# Mutating a minibinder against Ureaplasma dihydrofolate reductase

The target was dihydrofolate reductase from Ureaplasma.

Target sequence: MLKFIWCQTSNGGVAKDARLPWYVEEQHHHFLEQIKGQVVVYGQYLFNNFLENQVIEGVDNIMYSSTVQEPQDGSFQVTNQQRYILSLAENRDVYIIGGIKIFNIFIDLVEELVVYELKNFYHCDRYLNLDFKNFELISETEYNQFYLKTYRRVSK

Starting minibinder: SLEMERLVERLKGEAEALGEELIALAREELGDTPKGDKVVDWVRTNVELFKKYLEENKDEYPQKELIEAARDFRRGLQIKAEQLIRRYQ

The predicted pose of the binder on its target:
């Protein structure tokens, strides 16, 4: 299943100065367990700035890019084909983790949104404005410092 | 400092004023309905969260940082409020 997974403030903030303005240990650990052993997709900007040019351990890393060459050591795959990502999603969970540009590329194809909504305010300079009109909330779980909200695409 | 205290009160007032404007918009577009109430409650909650942030951080950041946080807060609040209103129309 093709999924988005991200963390935001209540008012949709996702970054400050190309970094996360928070570290919420329980949210971070929950995120890592959620993606463990799955396919994870991200853009070059997220890789360079948020991952500091390091792959995520314990997952199959795919960079969605038209310009990056796939490394010879096989540490991550590179594709610019939406159909390749969709084909993987037929048999496995595929998590798109961002950034904003990559979310916008896949918003009409994604089946499920997994959202960590933080309870505290954090100063952000980037905001995510995805249109949720075709999604319904199917699960909401309260944690100490965040809510975990899962949205599923509504069939026409 | 007295200057910092005055700044914090001004930024709180500006956040509250935007909150009231967005609440009025939500009532105009959605009416006195459960969906309208959800948007109103969401706006109030976020304004209070931001006011708490200002109080807790006035001694840890320069005035410029708090001014930028308030500007970015207002931008995010407006964008998300308009998105929620469109979703519930």
């Amino acid at each position: 299943m093709l999924k988005f997974i991200w963390c935001q403030t209540s008012n949709g903030g996702v970054a400050k100065d190309a970094r996360l303005p928070w570290y919420v240990e329980e949210q971070h650990h929950h995120f890592l367990e959620q993606i463990k052993g799955q396919v994870v997709v991200y853009g070059q900007y997220l890789f360079n700035n948020f991952l500091e040019n390091q792959v995520i351990e314990g997952v199959d890393n795919i960079m969605y890019s038209s310009t990056v060459q796939e490394p010879q050591d096989g540490s991550f795959q590179v594709t610019n084909q939406q159909r390749y990502i969709l084909s993987l999603a037929e048999n496995r969970d595929v998590y798109i983790i961002g950034g904003i540009k990559i979310f916008n590329i896949f918003i009409d194809l994604v089946e499920e949104l997994v959202v960590y909504e933080l309870k505290n305010f954090y100063h952000c300079d980037r905001y995510l404005n995805l249109d949720f009109k075709n999604f319904e909330l199917i699960s909401e779980t309260e944690y100490n410092q965040f809510y975990l909200k899962t949205y599923r695409r509504v069939s026409k | 400092s007295l200057e910092m205290e005055r700044l914090v009160e001004r930024l709180k007032g500006e956040a509250e004023a935007l909150g009231e404007e967005l609440i009025a918009l939500a009532r105009e577009e959605l009416g006195d309905t459960p969906k309208g109430d959800k948007v109103v409650d969401w706006v109030r909650t976020n304004v209070e969260l931001f006011k708490k942030y200002l109080e807790e951080n006035k001694d840890e950041y320069p005035q410029k940082e708090l001014i930028e946080a308030a500007r970015d807060f207002r931008r995010g609040l407006q964008i998300k409020a308009e998105q929620l209103i469109r979703r519930y129309q």

All structures and outcomes described here were predicted by computation, and none was measured in an experiment.

## 1. R87Y

The R87Y mutation, in helix 3 of the binder, was predicted to improve binding greatly. Arginine had rested against target F132 and hydrogen-bonded to the backbone of F135. Tyrosine kept the F132 contact, reached target Y151 and bonded to the backbone of L137 instead, while binder Q83 also settled against F132. A rigid ring with a hydroxyl probably suited this patch because the target offered both aromatic side chains and accessible backbone. This variant became the parent sequence.

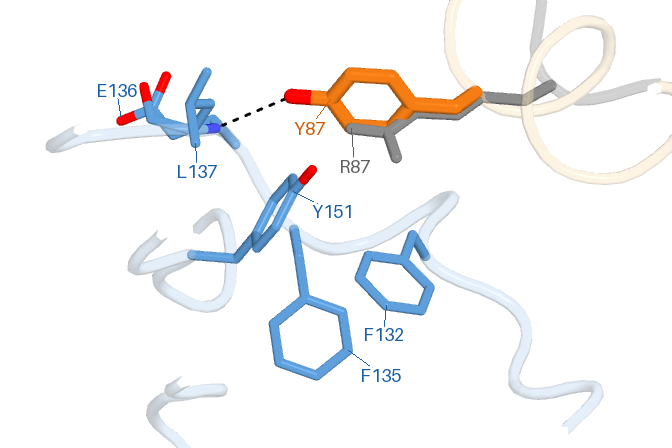
R87Y beside target F132, F135, L137 and Y151, with the old side chain in gray, the new one in orange and target residues in blue. The close-ups each come from a single predicted structure, whose polar contacts are dashed; a bond that most other predictions lack is treated as absent in the text.

## 2. A69L

The helix 3 variant A69L scored about level with the parent sequence. Alanine already touched target H123. Leucine extended that contact to target F121, and binder L49 also came to lie against F121. The extra hydrophobic contact brought no evident benefit, so alanine was retained.

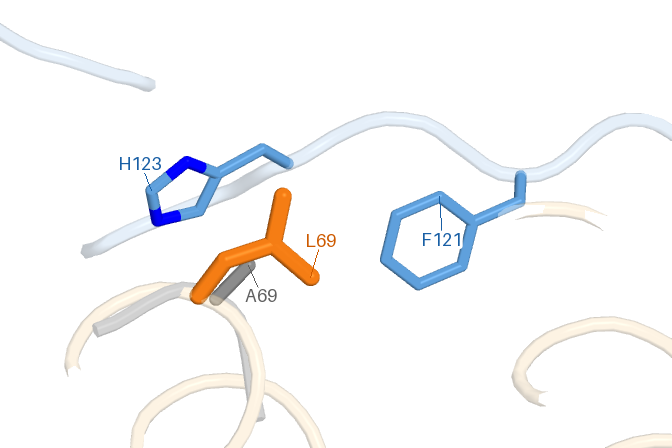
A69L with target F121 and H123.

## 3. F73L

F73L, also in helix 3, was disfavored by the calculation. Phenylalanine had pressed against target F121 while its backbone formed a hydrogen bond with target N11. Leucine still met F121, but the bond was gone. A branched aliphatic group may have fitted the target's ring less well than a flat aromatic one, and F73 stayed.

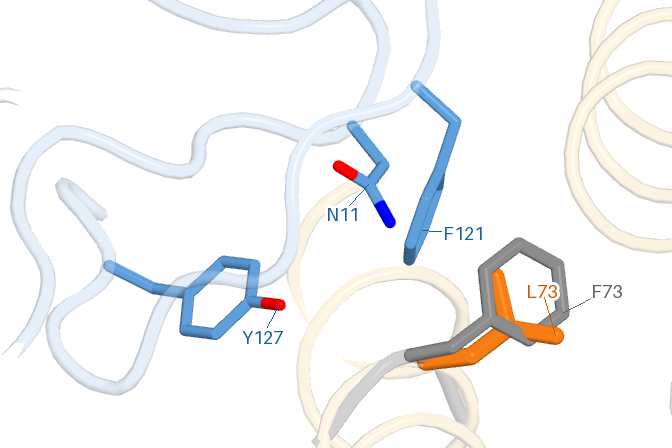
F73L among target N11, F121 and Y127.

## 4. N46H

With N46H in helix 2, the binder was predicted to bind far worse. Asparagine had formed a hydrogen bond with target S10. The mutant could not be placed reliably on the target, so its contacts could not be interpreted. One possibility was that an imidazole ring was too bulky for a site that suited a small amide. The mutation was dropped.

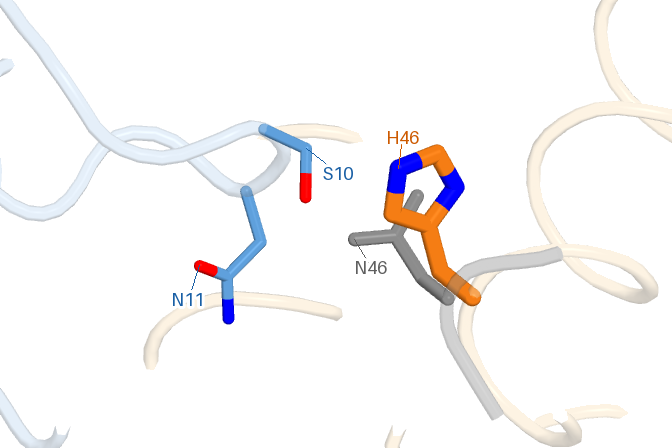
N46H near target S10 and N11.

## 5. N46S and K80R

A variant combining N46S in helix 2 with K80R in helix 3 scored below the parent sequence. The shorter serine only grazed target S10 and lost the hydrogen bond. Arginine preserved lysine's contact with target N11 and added a salt bridge to E117, and binder W42 gained contact with S10. The lost bond may have outweighed these gains, but neither mutation was tried alone, and neither was kept.

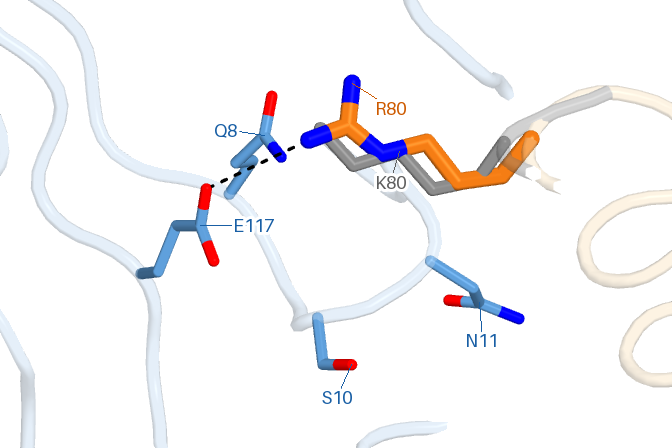
K80R with target Q8, S10, N11 and E117.

## 6. L49D

The helix 2 mutation L49D was predicted to impair binding. Leucine had lightly brushed target K119 and F121, whereas aspartate retained only a faint contact with K119 and formed no salt bridge. An unpaired charge near an aromatic patch is costly to remove from water, and aspartate is also a poorer helix former than leucine. Either could have contributed, and L49 remained.

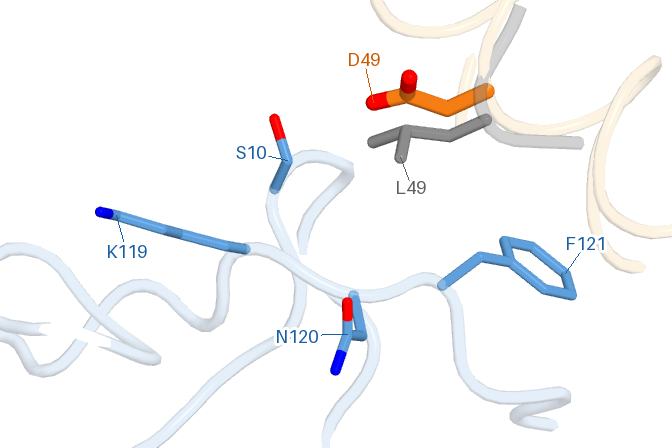
L49D alongside target S10, K119, N120 and F121.

## 7. L49N and F50Y

Together, L49N and F50Y in helix 2 were strongly disfavored by the calculation. Asparagine replaced leucine's glancing contacts with a hydrogen bond to the backbone of target K119, and tyrosine lay against target F121 as phenylalanine had. Elsewhere, binder W42 gained packing against target S10 but lost its bond to that residue's backbone, and binder R75 lost its bond to the backbone of target D125. A local gain thus seemed to come at a cost across both helices. The pair was discarded.

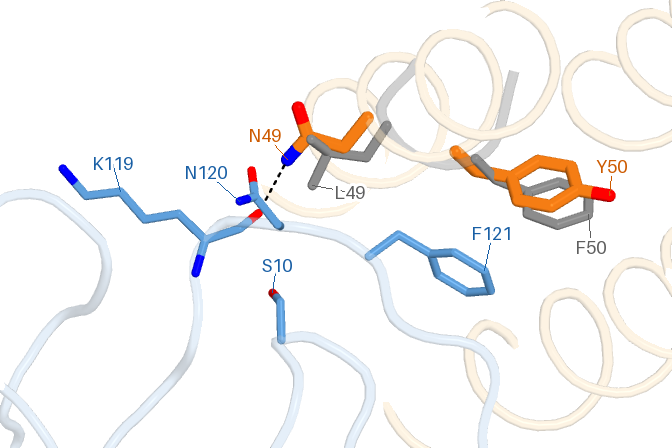
L49N and F50Y with target S10, K119, N120 and F121.

## 8. F50Y

On its own, F50Y was predicted to bind worse than the parent sequence. The ring still contacted target F121, and binder W42 gained contact with target S10, so the contacts did not explain the decline. Perhaps the added hydroxyl lacked a partner in nonpolar surroundings. The penalty was smaller than for the preceding pair, suggesting that L49N had added harm of its own there. Phenylalanine was retained.

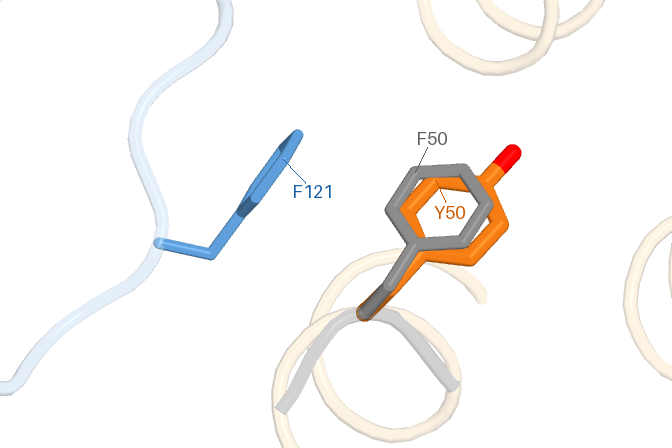
F50Y next to target F121.

## 9. G76E

G76E, in helix 3, scored below the parent sequence. Glycine had made only marginal contact with target N11 and Y127. Glutamate leaned on Y127, and binder K80 gained hydrogen bonds to target N129 and the backbone of L128. However, the bond from the backbone of binder D72 to Y127 disappeared, as did binder R75's bond to target D125 and binder I79's contact with N129. Fitting a long side chain into this gap may have shifted the helix along the target's strand. The mutation was not kept.

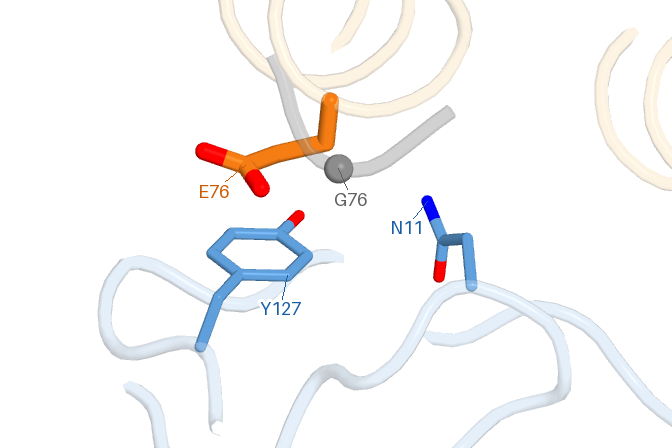
G76E with target N11 and Y127.

## 10. F73H

The calculation was essentially indifferent to F73H. Histidine maintained the contact with target F121, although the backbone bond to target N11 was lost, along with binder W42's bond to the backbone of target S10. Leucine had lost the N11 bond too, so that loss alone was unlikely to explain its penalty. A flat ring facing F121 seemed the more important feature. The parent sequence was unchanged.

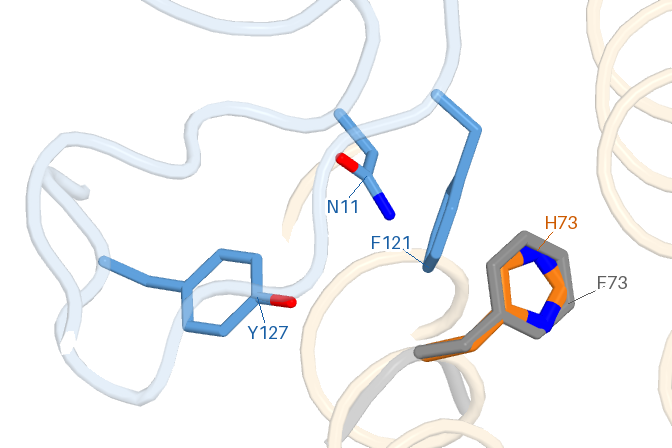
F73H near target N11, F121 and Y127.

## 11. Q63A

Q63A, near the start of helix 3, left predicted binding about the same. Neither glutamine nor alanine made persistent contact with the target, which fitted a position outside the interface. The mutation was not carried forward.

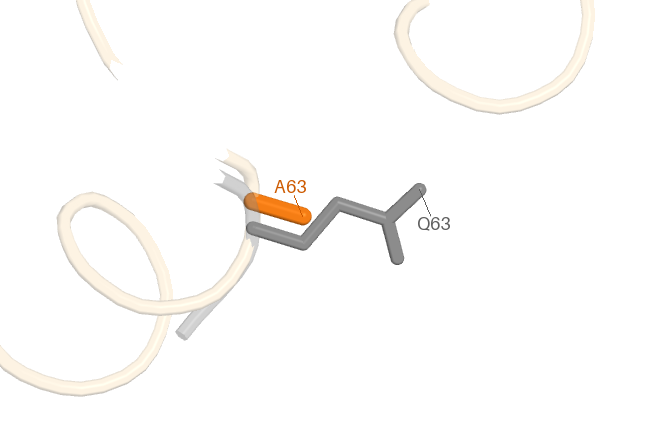
Q63A, with no target residue close enough to be drawn.

## 12. E65L

The helix 3 variant E65L scored much like the parent sequence. Glutamate had hydrogen-bonded to target H123, which leucine scarcely reached. The bond appeared dispensable, as often happens at the rim of an interface, where water can satisfy both partners. With nothing gained, E65 stayed.

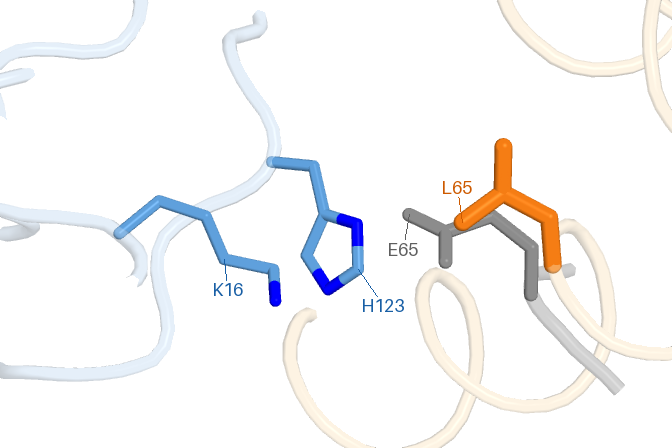
E65L with target K16 and H123.

## 13. D72L

D72L, further along helix 3, was predicted to impair binding severely. Aspartate had hydrogen-bonded to target H123, nestled against H123 and D125, and bonded through its own backbone to Y127. With leucine, no dependable binding arrangement emerged. In contrast to E65, this acidic neighbor of H123 appeared to be an anchor, probably because its short polar side chain fitted where a larger nonpolar one could not. Aspartate was retained.

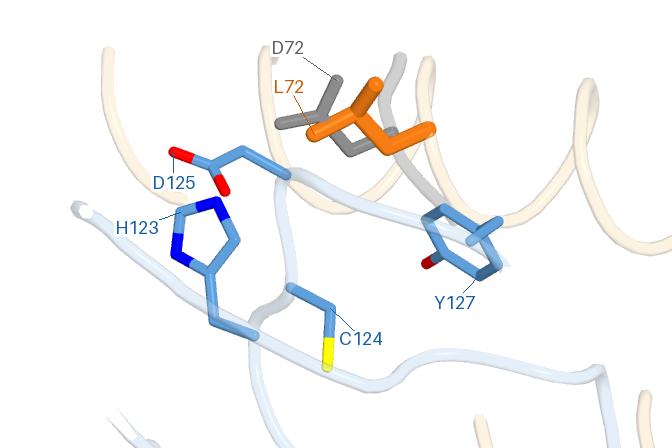
D72L among target H123, C124, D125 and Y127.

## 14. G76L

The G76L variant scored far below the parent sequence. Leucine made firmer contact with target Y127 than glycine had, but binder D72 lost its packing against target H123 and its backbone bond to Y127. Binder W42 also lost its bond to the backbone of target S10. As with glutamate, the added bulk seemed to displace other contacts, and the mutation was rejected.

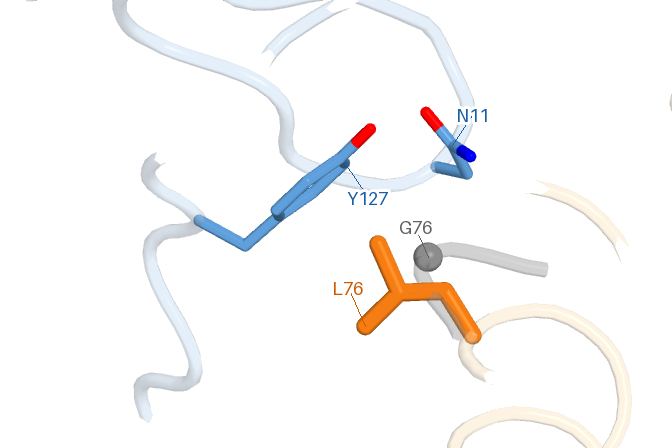
G76L beside target N11 and Y127.

## 15. G76T

G76T was neither favored nor disfavored to any clear degree. Threonine rested on target Y127 and hydrogen-bonded to N11, while binder K80 gained a bond to the backbone of target L128. In exchange, binder W42, D72 and R75 lost their bonds to target S10, Y127 and D125, respectively. Every replacement for glycine had thus disturbed its neighbors, but this compact polar one apparently compensated. Glycine remained in the parent sequence.

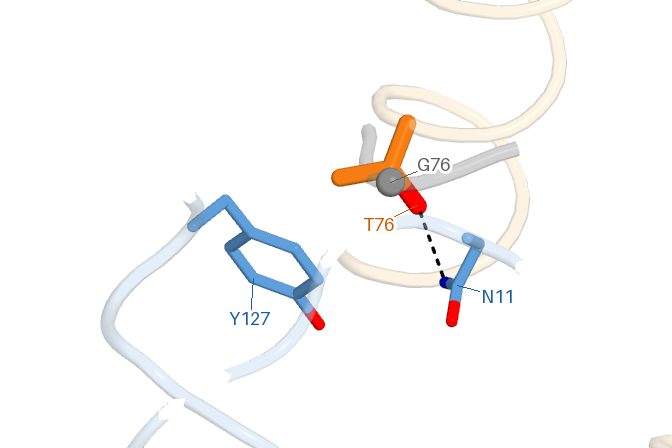
G76T near target N11 and Y127.

## 16. T45Y and Y61L

The variant carrying T45Y in helix 2 and Y61L in a binder loop was predicted to bind better. Threonine had made no lasting contact with the target, whereas the longer tyrosine reached the backbone of target K119 and formed a hydrogen bond. Position 61 had no stable target contact before or after. That made T45Y the likelier contributor, although no variant separated the two and an indirect loop effect remained possible. Both mutations entered the parent sequence.

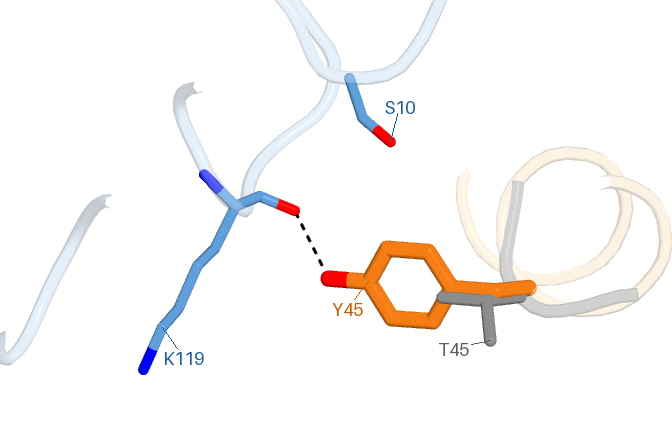
T45Y with target S10 and K119.

## 17. W42N

The calculation strongly favored W42N in helix 2. Tryptophan had bonded to the backbone of target S10 and lain against N11. Asparagine gave up the N11 contact, kept the backbone bond and also bonded to the S10 side chain. Nearby, binder Y45 closed onto S10 and binder N46 onto N11. Further away, binder Y87 gained a bond to the backbone of target F135 and lost contact with Y151. A small amide probably matched this polar loop better than a bulky indole and let the helix sit closer. This variant became the parent sequence.

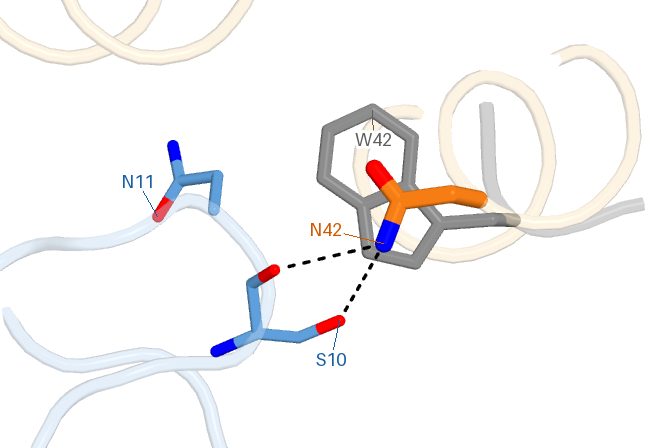
W42N alongside target S10 and N11.

## 18. Y45L and L49Y

Pairing Y45L with L49Y, which moved the tyrosine one turn along helix 2, was predicted to impair binding. Leucine at 45 lost the bond to the backbone of target K119 and only skimmed S10. Tyrosine at 49 turned light contacts with target K119, N120 and F121 into close packing, while binder D72 lost contact with target D125. The new packing apparently did not repay these losses, though the two mutations were not separated. Neither was adopted.

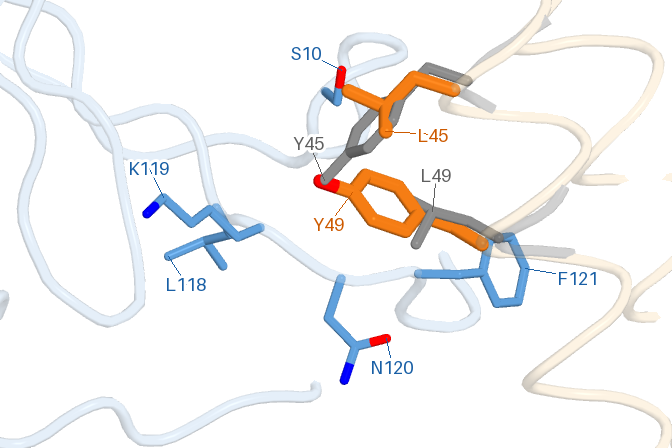
Y45L and L49Y with target S10, K119, N120 and F121.

## The final design and what the predictions favor

The best design was variant 17, which carried W42N, T45Y, Y61L and R87Y. It scored far above the starting minibinder, and its interface was predicted with confidence.

Final sequence: SLEMERLVERLKGEAEALGEELIALAREELGDTPKGDKVVDNVRYNVELFKKYLEENKDELPQKELIEAARDFRRGLQIKAEQLIRYYQ

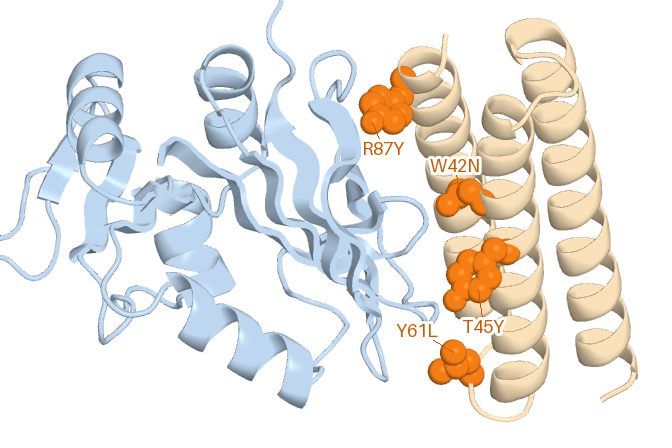
The whole final complex, with the target in pale blue, the binder in pale orange and the side chains that differ from the start as orange spheres.

On binder helix 2, the predictions favored small amides at 42 and 46, hydrogen-bonding to the target's S10 and N11 loop. They also favored tyrosine at 45, reaching the backbone of target K119, although that evidence came only from paired mutations. Around target F121 lay the aromatic binder residues F50, Y53 and F73. Phenylalanine was preferred over tyrosine at 50, and a flat ring over leucine at 73.

On helix 3, the calculation favored aspartate at 72 against target H123, glycine or threonine at 76 opposite target Y127, and tyrosine at 87 against target F132 and the nearby backbone. Binder R75, I79 and Q83 also lined the interface but, like Y53, were never varied, and K80 was never varied alone. The mutations at 63, 65 and 69 made little difference.

The predictions argued against histidine at 46, aspartate at 49, leucine at 72, and leucine or glutamate at 76. Extra contact often failed to help, especially when existing hydrogen bonds were lost. In the favored variants, the new interface side chains were sized to fit their sites and hydrogen-bonded to the target's backbone.